# Recognition of an ester cyclase by a minibinder

The target is an ester cyclase from Thermomonosporaceae.

Target sequence: MAVDGDAADAERLGDLLHDAFNAHDHAAEGVFTPDFRSHPLGTTGPEAVTRAWTALHAVHPEARVVVEDLLVDGDRAAVRTSVHGTGTPEPPTILEIVHTRDGRVAEVWGLTDLTSRTPPR

Starting binder sequence: MKRKRVYFLSEEDRKELREVAEKYFEKAKGSKIILPGGAYADPELIREFREELERIAEREGPADSFEEALRKRR

Co-folded model of the target and the binder:
Amino acid sequence: MAVDGDAADAERLGDLLHDAFNAHDHAAEGVFTPDFRSHPLGTTGPEAVTRAWTALHAVHPEARVVVEDLLVDGDRAAVRTSVHGTGTPEPPTILEIVHTRDGRVAEVWGLTDLTSRTPPR
Amino acid sequence: MKRKRVYFLSEEDRKELREVAEKYFEKAKGSKIILPGGAYADPELIREFREELERIAEREGPADSFEEALRKRR
Repeated sequence: MAVDGDAADAERLGDLLHDAFNAHDHAAEGVFTPDFRSHPLGTTGPEAVTRAWTALHAVHPEARVVVEDLLVDGDRAAVRTSVHGTGTPEPPTILEIVHTRDGRVAEVWGLTDLTSRTPPR
Repeated sequence: MKRKRVYFLSEEDRKELREVAEKYFEKAKGSKIILPGGAYADPELIREFREELERIAEREGPADSFEEALRKRR
């Protein structure tokens, strides 16, 4: 039936999420649902995520994320992102699944090799 | 200029995506290092997961809209 709206939302919100990170936008809470769930952080609500973004920007003030591929699965999307400005010759990768609801991001899963990519010693 | 590629998955590829994601998040379960982009995973695991996503993407081909993707599938 009418899945075009969901796919457009997933694409738009994937972009908005990453644009908010790049803009250092602490008011980006409007991107998330109030009951937003971050699986890697084990948290509910958007505050833990924006706090984590702030901490990362404090360490890497020039960090930017670039969305390379966005695989739309209805109201979900898999996002392949590269991270720049972290000082490594190969940009780290972020692989995320975002789940959208009501025009906002409701859940995220993610894996990354971003640890500043200072190698595990 | 926008360089990202967008792929609007068929039902079969959506099913595969969900299975692939479950596999790799389960393999990374127990990571002690949590970063803004997610749980830390070895670069080799990241490469494997990325390659699986790329295979799905290559099979679908990019599209500018859901309607274009449906037209391609006939």

Every structure here is modelled, and every outcome comes from comparing models rather than from measurement.

## The helices and the central loop

Trial 1 takes the starting binder as the template and swaps Leu17 to Met and Arg50 to Glu. Predicted affinity decreases sharply. Met17 keeps target Ala78 and adds Asp73, while Glu50 forms a salt bridge with target Arg80. Against this, binder Tyr7 loses its hydrogen bond to target Asp69, and binder Ile56 leaves target Leu71. Neither swap can be blamed individually.

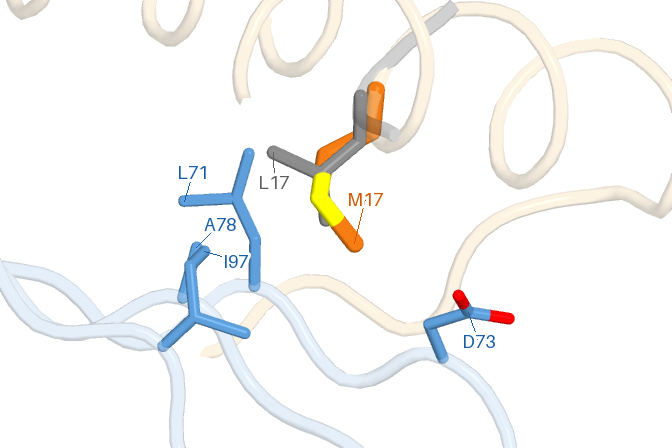
Leu17 to Met near target Asp73 and Ala78, with the old side chain gray, the new one orange and target residues blue. The close-ups each come from a single predicted structure, whose polar contacts are dashed; the discussion ignores those that don't recur across predictions.

Trial 2 combines Arg14 to Thr, Ile33 to Glu, Ala41 to Ser and Ile46 to Val. The prediction is essentially unchanged, and the template stays. Thr14 trades a salt bridge to target Asp73 for a hydrogen bond, and the shorter Val46 loses target Leu95. New hydrogen bonds from Glu33 to target Ser116 and from Ser41 to the target Leu114 backbone may compensate.

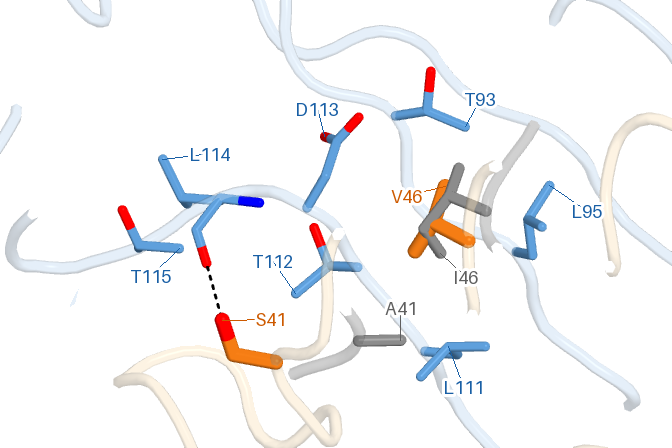
Ile46 to Val and Ala41 to Ser beside target Leu95, Thr112 and Leu114.

In trial 3, the swaps are Ile33 to Val, Ile34 to Asn, Ala39 to Leu and Ala57 to Met. This design comes out ahead in the prediction and becomes the template. Val33 takes over target Pro40 and Leu41 from Ile34, while Asn34 hydrogen-bonds to the target Leu114 backbone. Leu39 retains the backbone bonds to target Gly110 and Thr112 and adds contact with Pro40 and Leu111. Met57 reaches across target Asp69 and Leu71. Broader nonpolar coverage plausibly helps, though the credit belongs to the set.

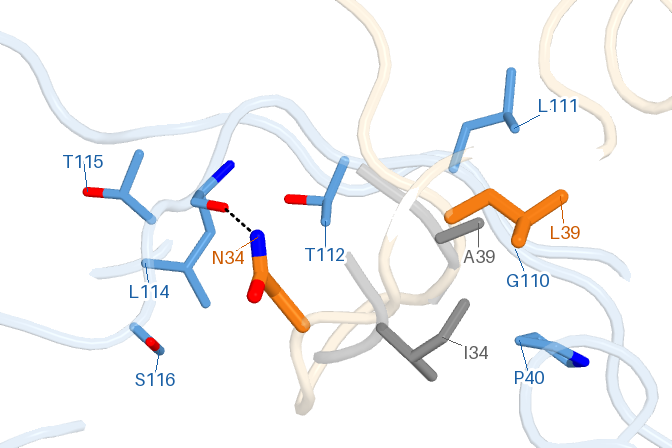
Ala39 to Leu and Ile34 to Asn with target Pro40, Leu111 and Leu114.

Trial 4 tests Gly38 to Gln, Ala41 to Asn, Arg50 to Tyr and Phe66 to Met. The predicted effect is neutral, leaving the template in place. Gln38 reaches target Val49 and Ala52, and Tyr50 hydrogen-bonds to target Arg80. Possibly offsetting these gains, Asn41 exchanges backbone pairing with target Thr112 for a bond to Leu114, and Met66 loses target Ala7.

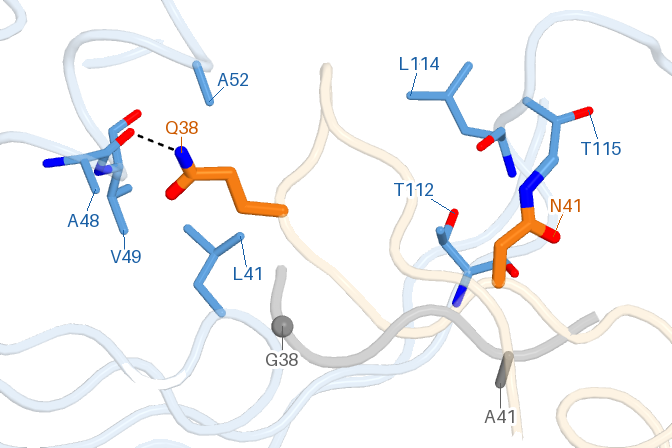
Gly38 to Gln and Ala41 to Asn near target Val49, Ala52 and Leu114, with the old binder laid onto the new pose.

Trial 5 pairs Met57 to Ile with Phe66 to Met and underperforms badly in silico. Ile57 still meets target Asp69 and Leu71, and Met66 moves from target Ala7 to Ala8. Some packing by binder Lys4, Asn34 and Ala41 disappears, but the contacts do not explain so large a drop.

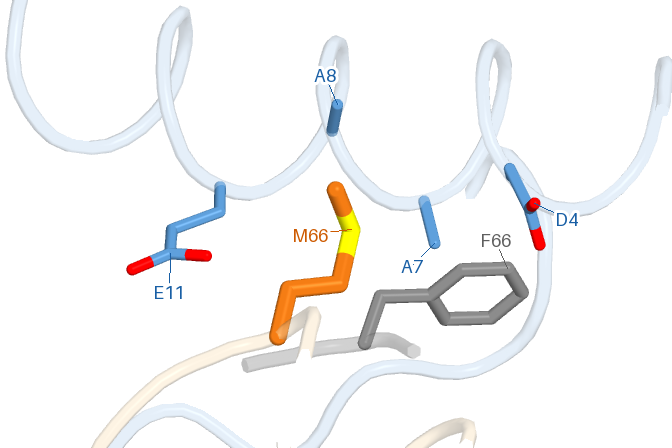
Phe66 to Met beside target Ala7 and Ala8.

Trial 6 brings Phe25 to Leu, Ala28 to Val, Tyr40 to Pro and Ile46 to Arg. The set is computed to be strongly unfavorable, with no reliable placement of the binder. In the template, Phe25 covers target Ile97, Trp109 and Leu111, and Ile46 meets target Leu95 and Leu111. Shrinking one and charging the other could spoil this nonpolar patch, while proline may distort the loop.

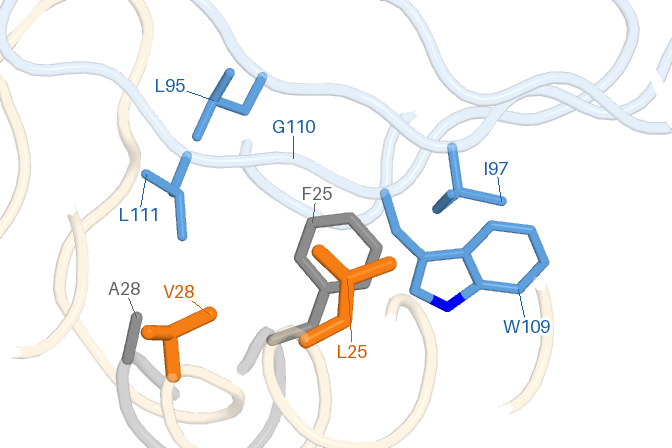
Phe25 to Leu and Ala28 to Val by target Ile97, Trp109 and Leu111.

With Arg14 to Gln, Phe25 to Asn, Leu35 to Phe and Met57 to Pro, trial 7 falls far behind in the prediction. Its binding mode is uncertain. Asn25 offers a small polar group where a ring covered nonpolar surface, and Pro57 may disrupt the second helix. Phe35 might also crowd target Leu41, Val49 and Ala52, which Leu35 touches.

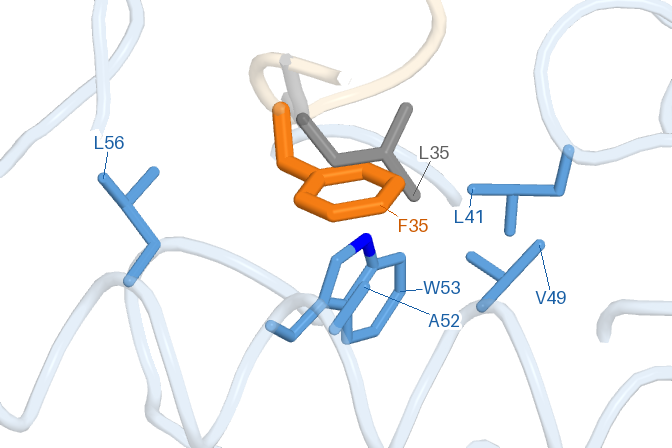
Leu35 to Phe among target Leu41, Val49 and Ala52.

## The paired strand and the surrounding contacts

Trial 8 swaps Phe8 to Ile and Leu9 to Ala, and the predicted effect is negative. Ile8 only grazes target Val72, on which the ring rested. Ala9 keeps its backbone bond to Val72 but touches target Asp73 instead of Leu71. Backbone pairing apparently benefits from nonpolar side chains covering the target strand.

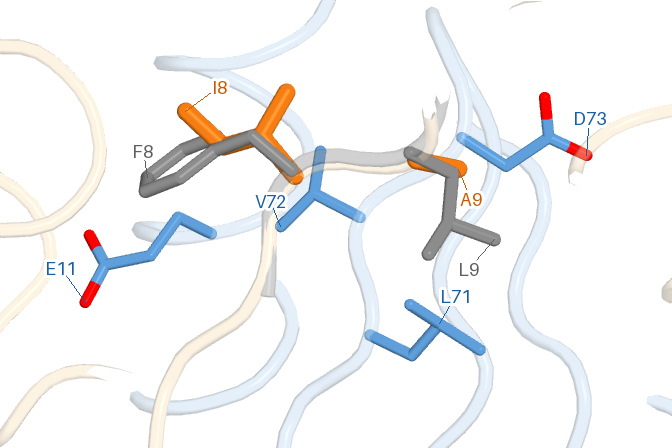
Leu9 to Ala and Phe8 to Ile along target Leu71, Val72 and Asp73.

Trial 9 introduces Lys4 to Tyr, Leu9 to Tyr, Pro36 to Phe and Leu39 to Met. Predicted affinity decreases steeply, and the complex cannot be modelled with confidence. Tyr4 cannot reproduce the lysine's salt bridges to target Glu11 and Asp15. Phe36 may also be too bulky where proline sits against target Phe21, Leu56 and Ile94.

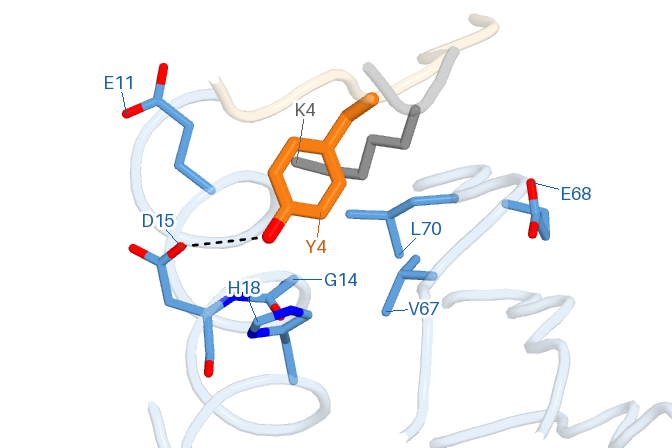
Lys4 to Tyr near target Glu11, Asp15 and Val67.

For trial 10, the swaps are Lys4 to Leu, Tyr40 to Glu, Phe49 to Met and Met57 to Trp. The computed result is highly unfavorable, without a dependable pose. Position 4 again loses its charge, Glu40 could repel target Asp113, and Met49 removes a ring from target Leu95 and Leu111. Any of these might contribute.

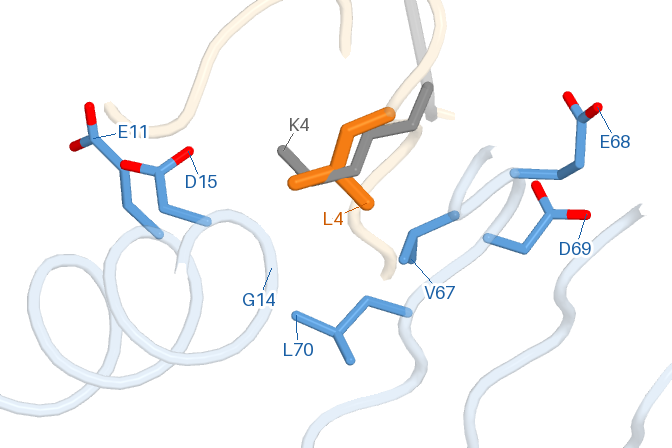
Lys4 to Leu facing target Glu11, Asp15 and Leu70.

Trial 11 combines Arg5 to Gln, Leu39 to Asn, Leu53 to Ile and Ile56 to Leu. It comes out behind in the prediction. Backbone bonds at positions 5 and 39 survive, but Gln5 loses the salt bridge to target Asp69 and Asn39 loses target Leu111, suggesting that these side chains matter too. Ile53 gains target Leu71 as Leu56 releases it.

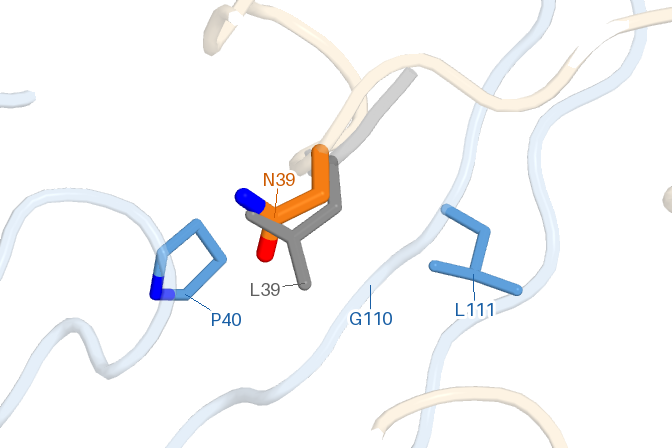
Leu39 to Asn beside target Pro40, Gly110 and Leu111.

In trial 12, Arg14 to Leu, Asn34 to Leu, Gly38 to Asn and Ile56 to Glu have a large negative predicted effect. No trustworthy arrangement emerges. The leucines lack the polar groups to engage target Asp73 and the Leu114 backbone, while Glu56 puts charge where isoleucine met target Leu71. Such mismatches are a possible cause.

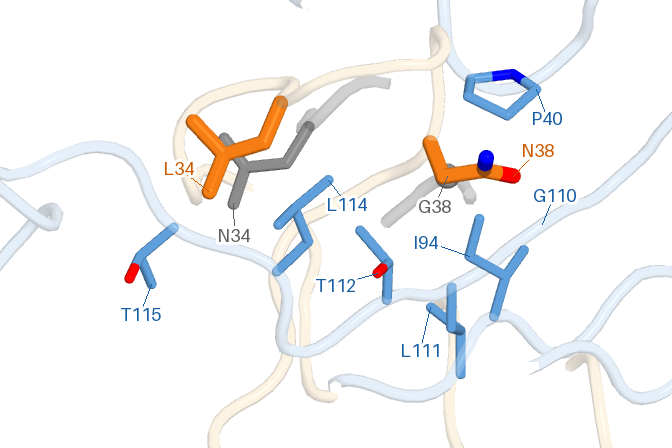
Gly38 to Asn and Asn34 to Leu near target Pro40, Gly110 and Leu114.

Trial 13 tests Leu9 to Trp, Tyr24 to His, Phe25 to Tyr and Ala41 to Glu. It underperforms by a wide margin in silico, and the binder shifts. Trp9 touches more of the target, and Tyr25 hydrogen-bonds to the target Gly110 backbone but leaves Ile97. Trp9 and Glu41 lose the backbone pairing with target Val72 and Thr112, which may outweigh the added contacts.

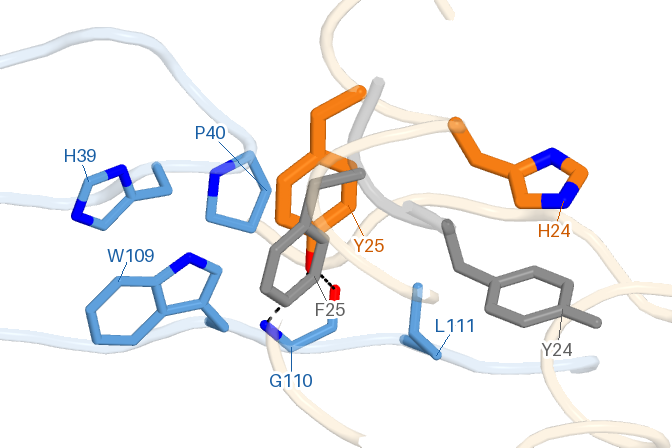
Phe25 to Tyr and Tyr24 to His near target Trp109, Gly110 and Leu111, with the old binder laid onto the new pose.

Trial 14 swaps Arg14 to Met, Arg18 to Gln, Phe25 to Arg and Met57 to Leu. Predicted affinity decreases greatly, and the pose is unresolved. Both arginines that paired with target Asp73 are gone, and Arg25 brings charge to the nonpolar patch around target Ile97. Either change could be costly.

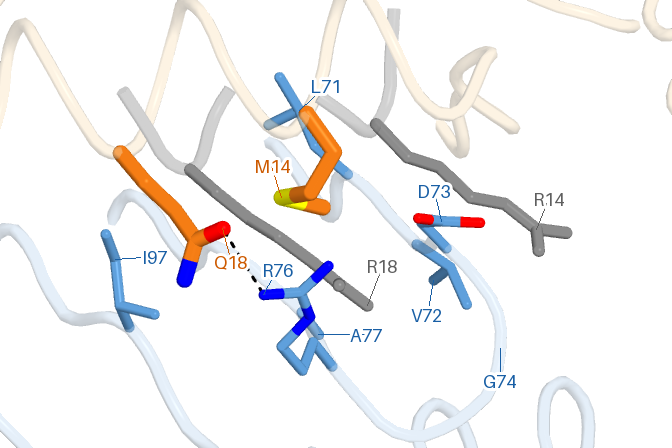
Arg14 to Met and Arg18 to Gln around target Asp73 and Arg76.

Trial 15 brings Lys4 to Trp, Gly37 to Trp, Tyr40 to Asn and Arg50 to Trp, which together are computed to be very unfavorable. Trp37 reaches target Trp53, Leu56 and Ile94, and Trp50 spreads over target Leu71 and Leu95. However, Trp4 forfeits both salt bridges, and the binder moves: its Arg5 backbone gains a bond to target Val72 and loses one to Glu68. The added bulk may displace the strand pairing.

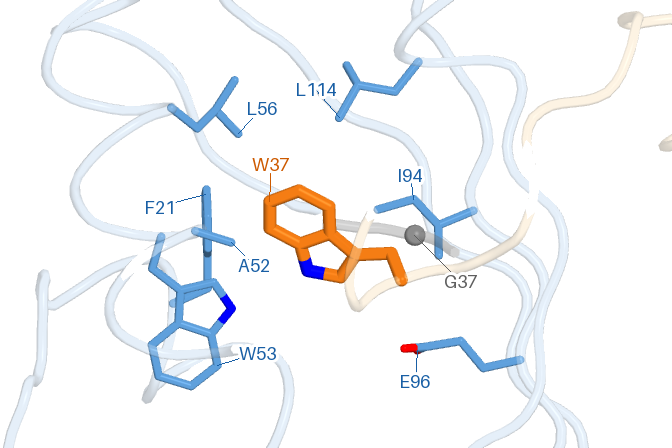
Gly37 to Trp among target Trp53, Leu56 and Ile94.

## Charged partners on the target's strands and helix

Trial 16 pairs Val6 to Thr with Arg50 to Glu. Predicted affinity increases, making this the template. Thr6 only brushes target Glu11, which valine rested against. Glu50 replaces a like-charge encounter with a salt bridge to target Arg80 and touches Leu95, and binder Glu54 now bridges to Arg80 too. Charge matching is a plausible explanation, but Glu50 also appears in trial 1, so any benefit seems to depend on the accompanying residues.

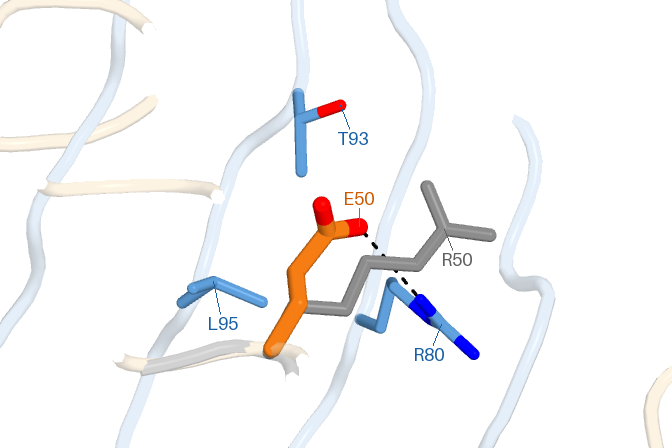
Arg50 to Glu beside target Arg80, Thr93 and Leu95.

Trial 17 introduces Lys4 to Ile, Thr6 to Met, Arg14 to Asn and Gly38 to Trp. It lands far behind in the prediction. Trp38 makes broad contact, including a hydrogen bond to target Glu96, but binder Leu35 loses target Leu41 and Val49. Ile4 and Asn14 also give up salt bridges to target Glu11, Asp15 and Asp73. The new packing seemingly cannot repay these losses.

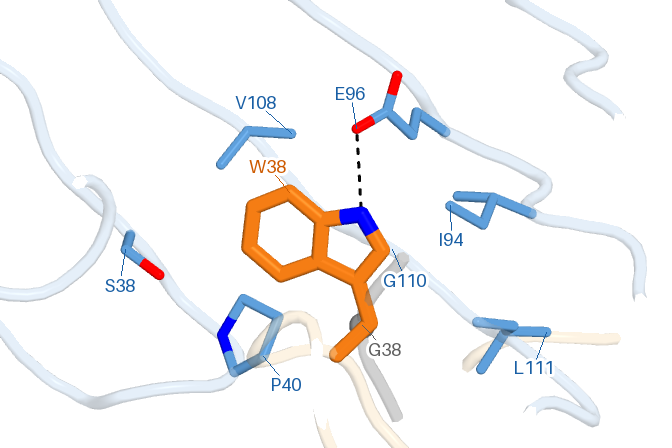
Gly38 to Trp among target Pro40, Ile94, Glu96 and Leu111.

Trial 18 combines Lys4 to Ser, Leu35 to Thr, Leu39 to Ser and Glu50 to Gln, and is computed to be unfavorable. Ser4 and Gln50 lose their salt bridges. Thr35 withdraws from target Val49 and Ala52, while Ser39 keeps only its backbone bonds. Charge pairing and nonpolar coverage diminish together, so their effects cannot be separated.

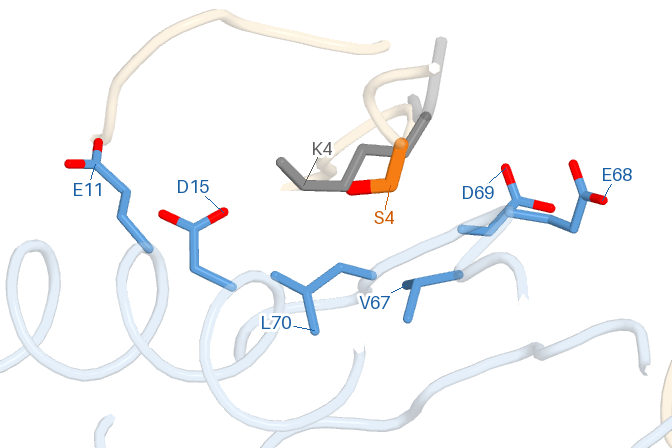
Lys4 to Ser near target Glu11, Asp15 and Glu68.

In trial 19, the swaps are Arg3 to Trp, Lys4 to Glu, Arg5 to His and Ala21 to Ser. The predicted effect is strongly negative. Trp3 gains target Glu11, but Glu4 makes no lasting contact, probably repelled by target Glu11 and Asp15. His5 loses both the salt bridge to target Asp69 and the backbone bond to Glu68. Ser21 still touches target Ile97.

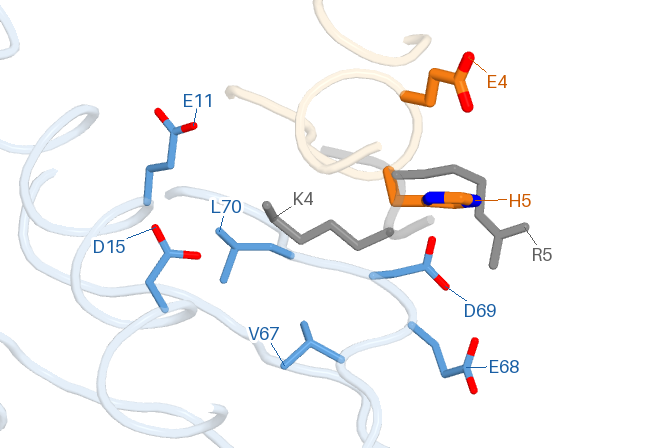
Arg5 to His and Lys4 to Glu near target Glu11, Asp15 and Asp69.

## The interface as a whole

The best design is the trial 16 template, which outperforms the start in silico and has a confidently modelled interface. It carries Val6 to Thr, Ile33 to Val, Ile34 to Asn, Ala39 to Leu, Arg50 to Glu and Ala57 to Met.

Final binder sequence: MKRKRTYFLSEEDRKELREVAEKYFEKAKGSKVNLPGGLYADPELIREFEEELERIMEREGPADSFEEALRKRR

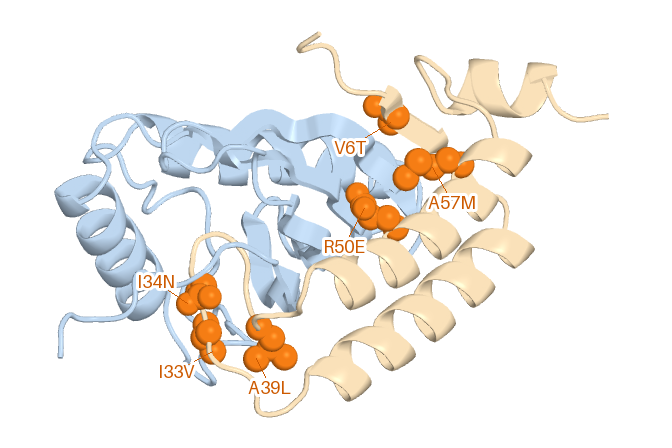
The whole final complex, with the target pale blue, the binder pale orange and side chains that differ from the start as orange spheres.

Because the swaps come in groups, preferences at single positions remain inferences. The predictions favor two stretches of backbone pairing: binder residues 5, 7 and 9 with target Glu68, Leu70 and Val72, and binder residues 39 and 41 with target Gly110 and Thr112.

Around these, they favor nonpolar side chains: binder Phe8, Leu9, Ile56 and Met57 over target Leu71 and Val72; Phe25, Leu39, Ile46 and Phe49 over the target patch of Leu95, Ile97 and Leu111; and Val33, Leu35 and Pro36 against the target's Pro40 loop and nearby helix. Binder Asn34 supplies a hydrogen bond to the target Leu114 backbone.

Charges are best matched, with binder Lys4 facing target Glu11 and Asp15, Arg5 facing Asp69, Arg14 and Arg18 facing Asp73, and, in this setting, Glu50 and Glu54 facing Arg80. The predictions argue against removing the charge at binder position 4, replacing Phe25, putting polar groups on the nonpolar patches, or inserting tryptophan at binder positions 9, 37 or 38, where extra contacts come with losses elsewhere.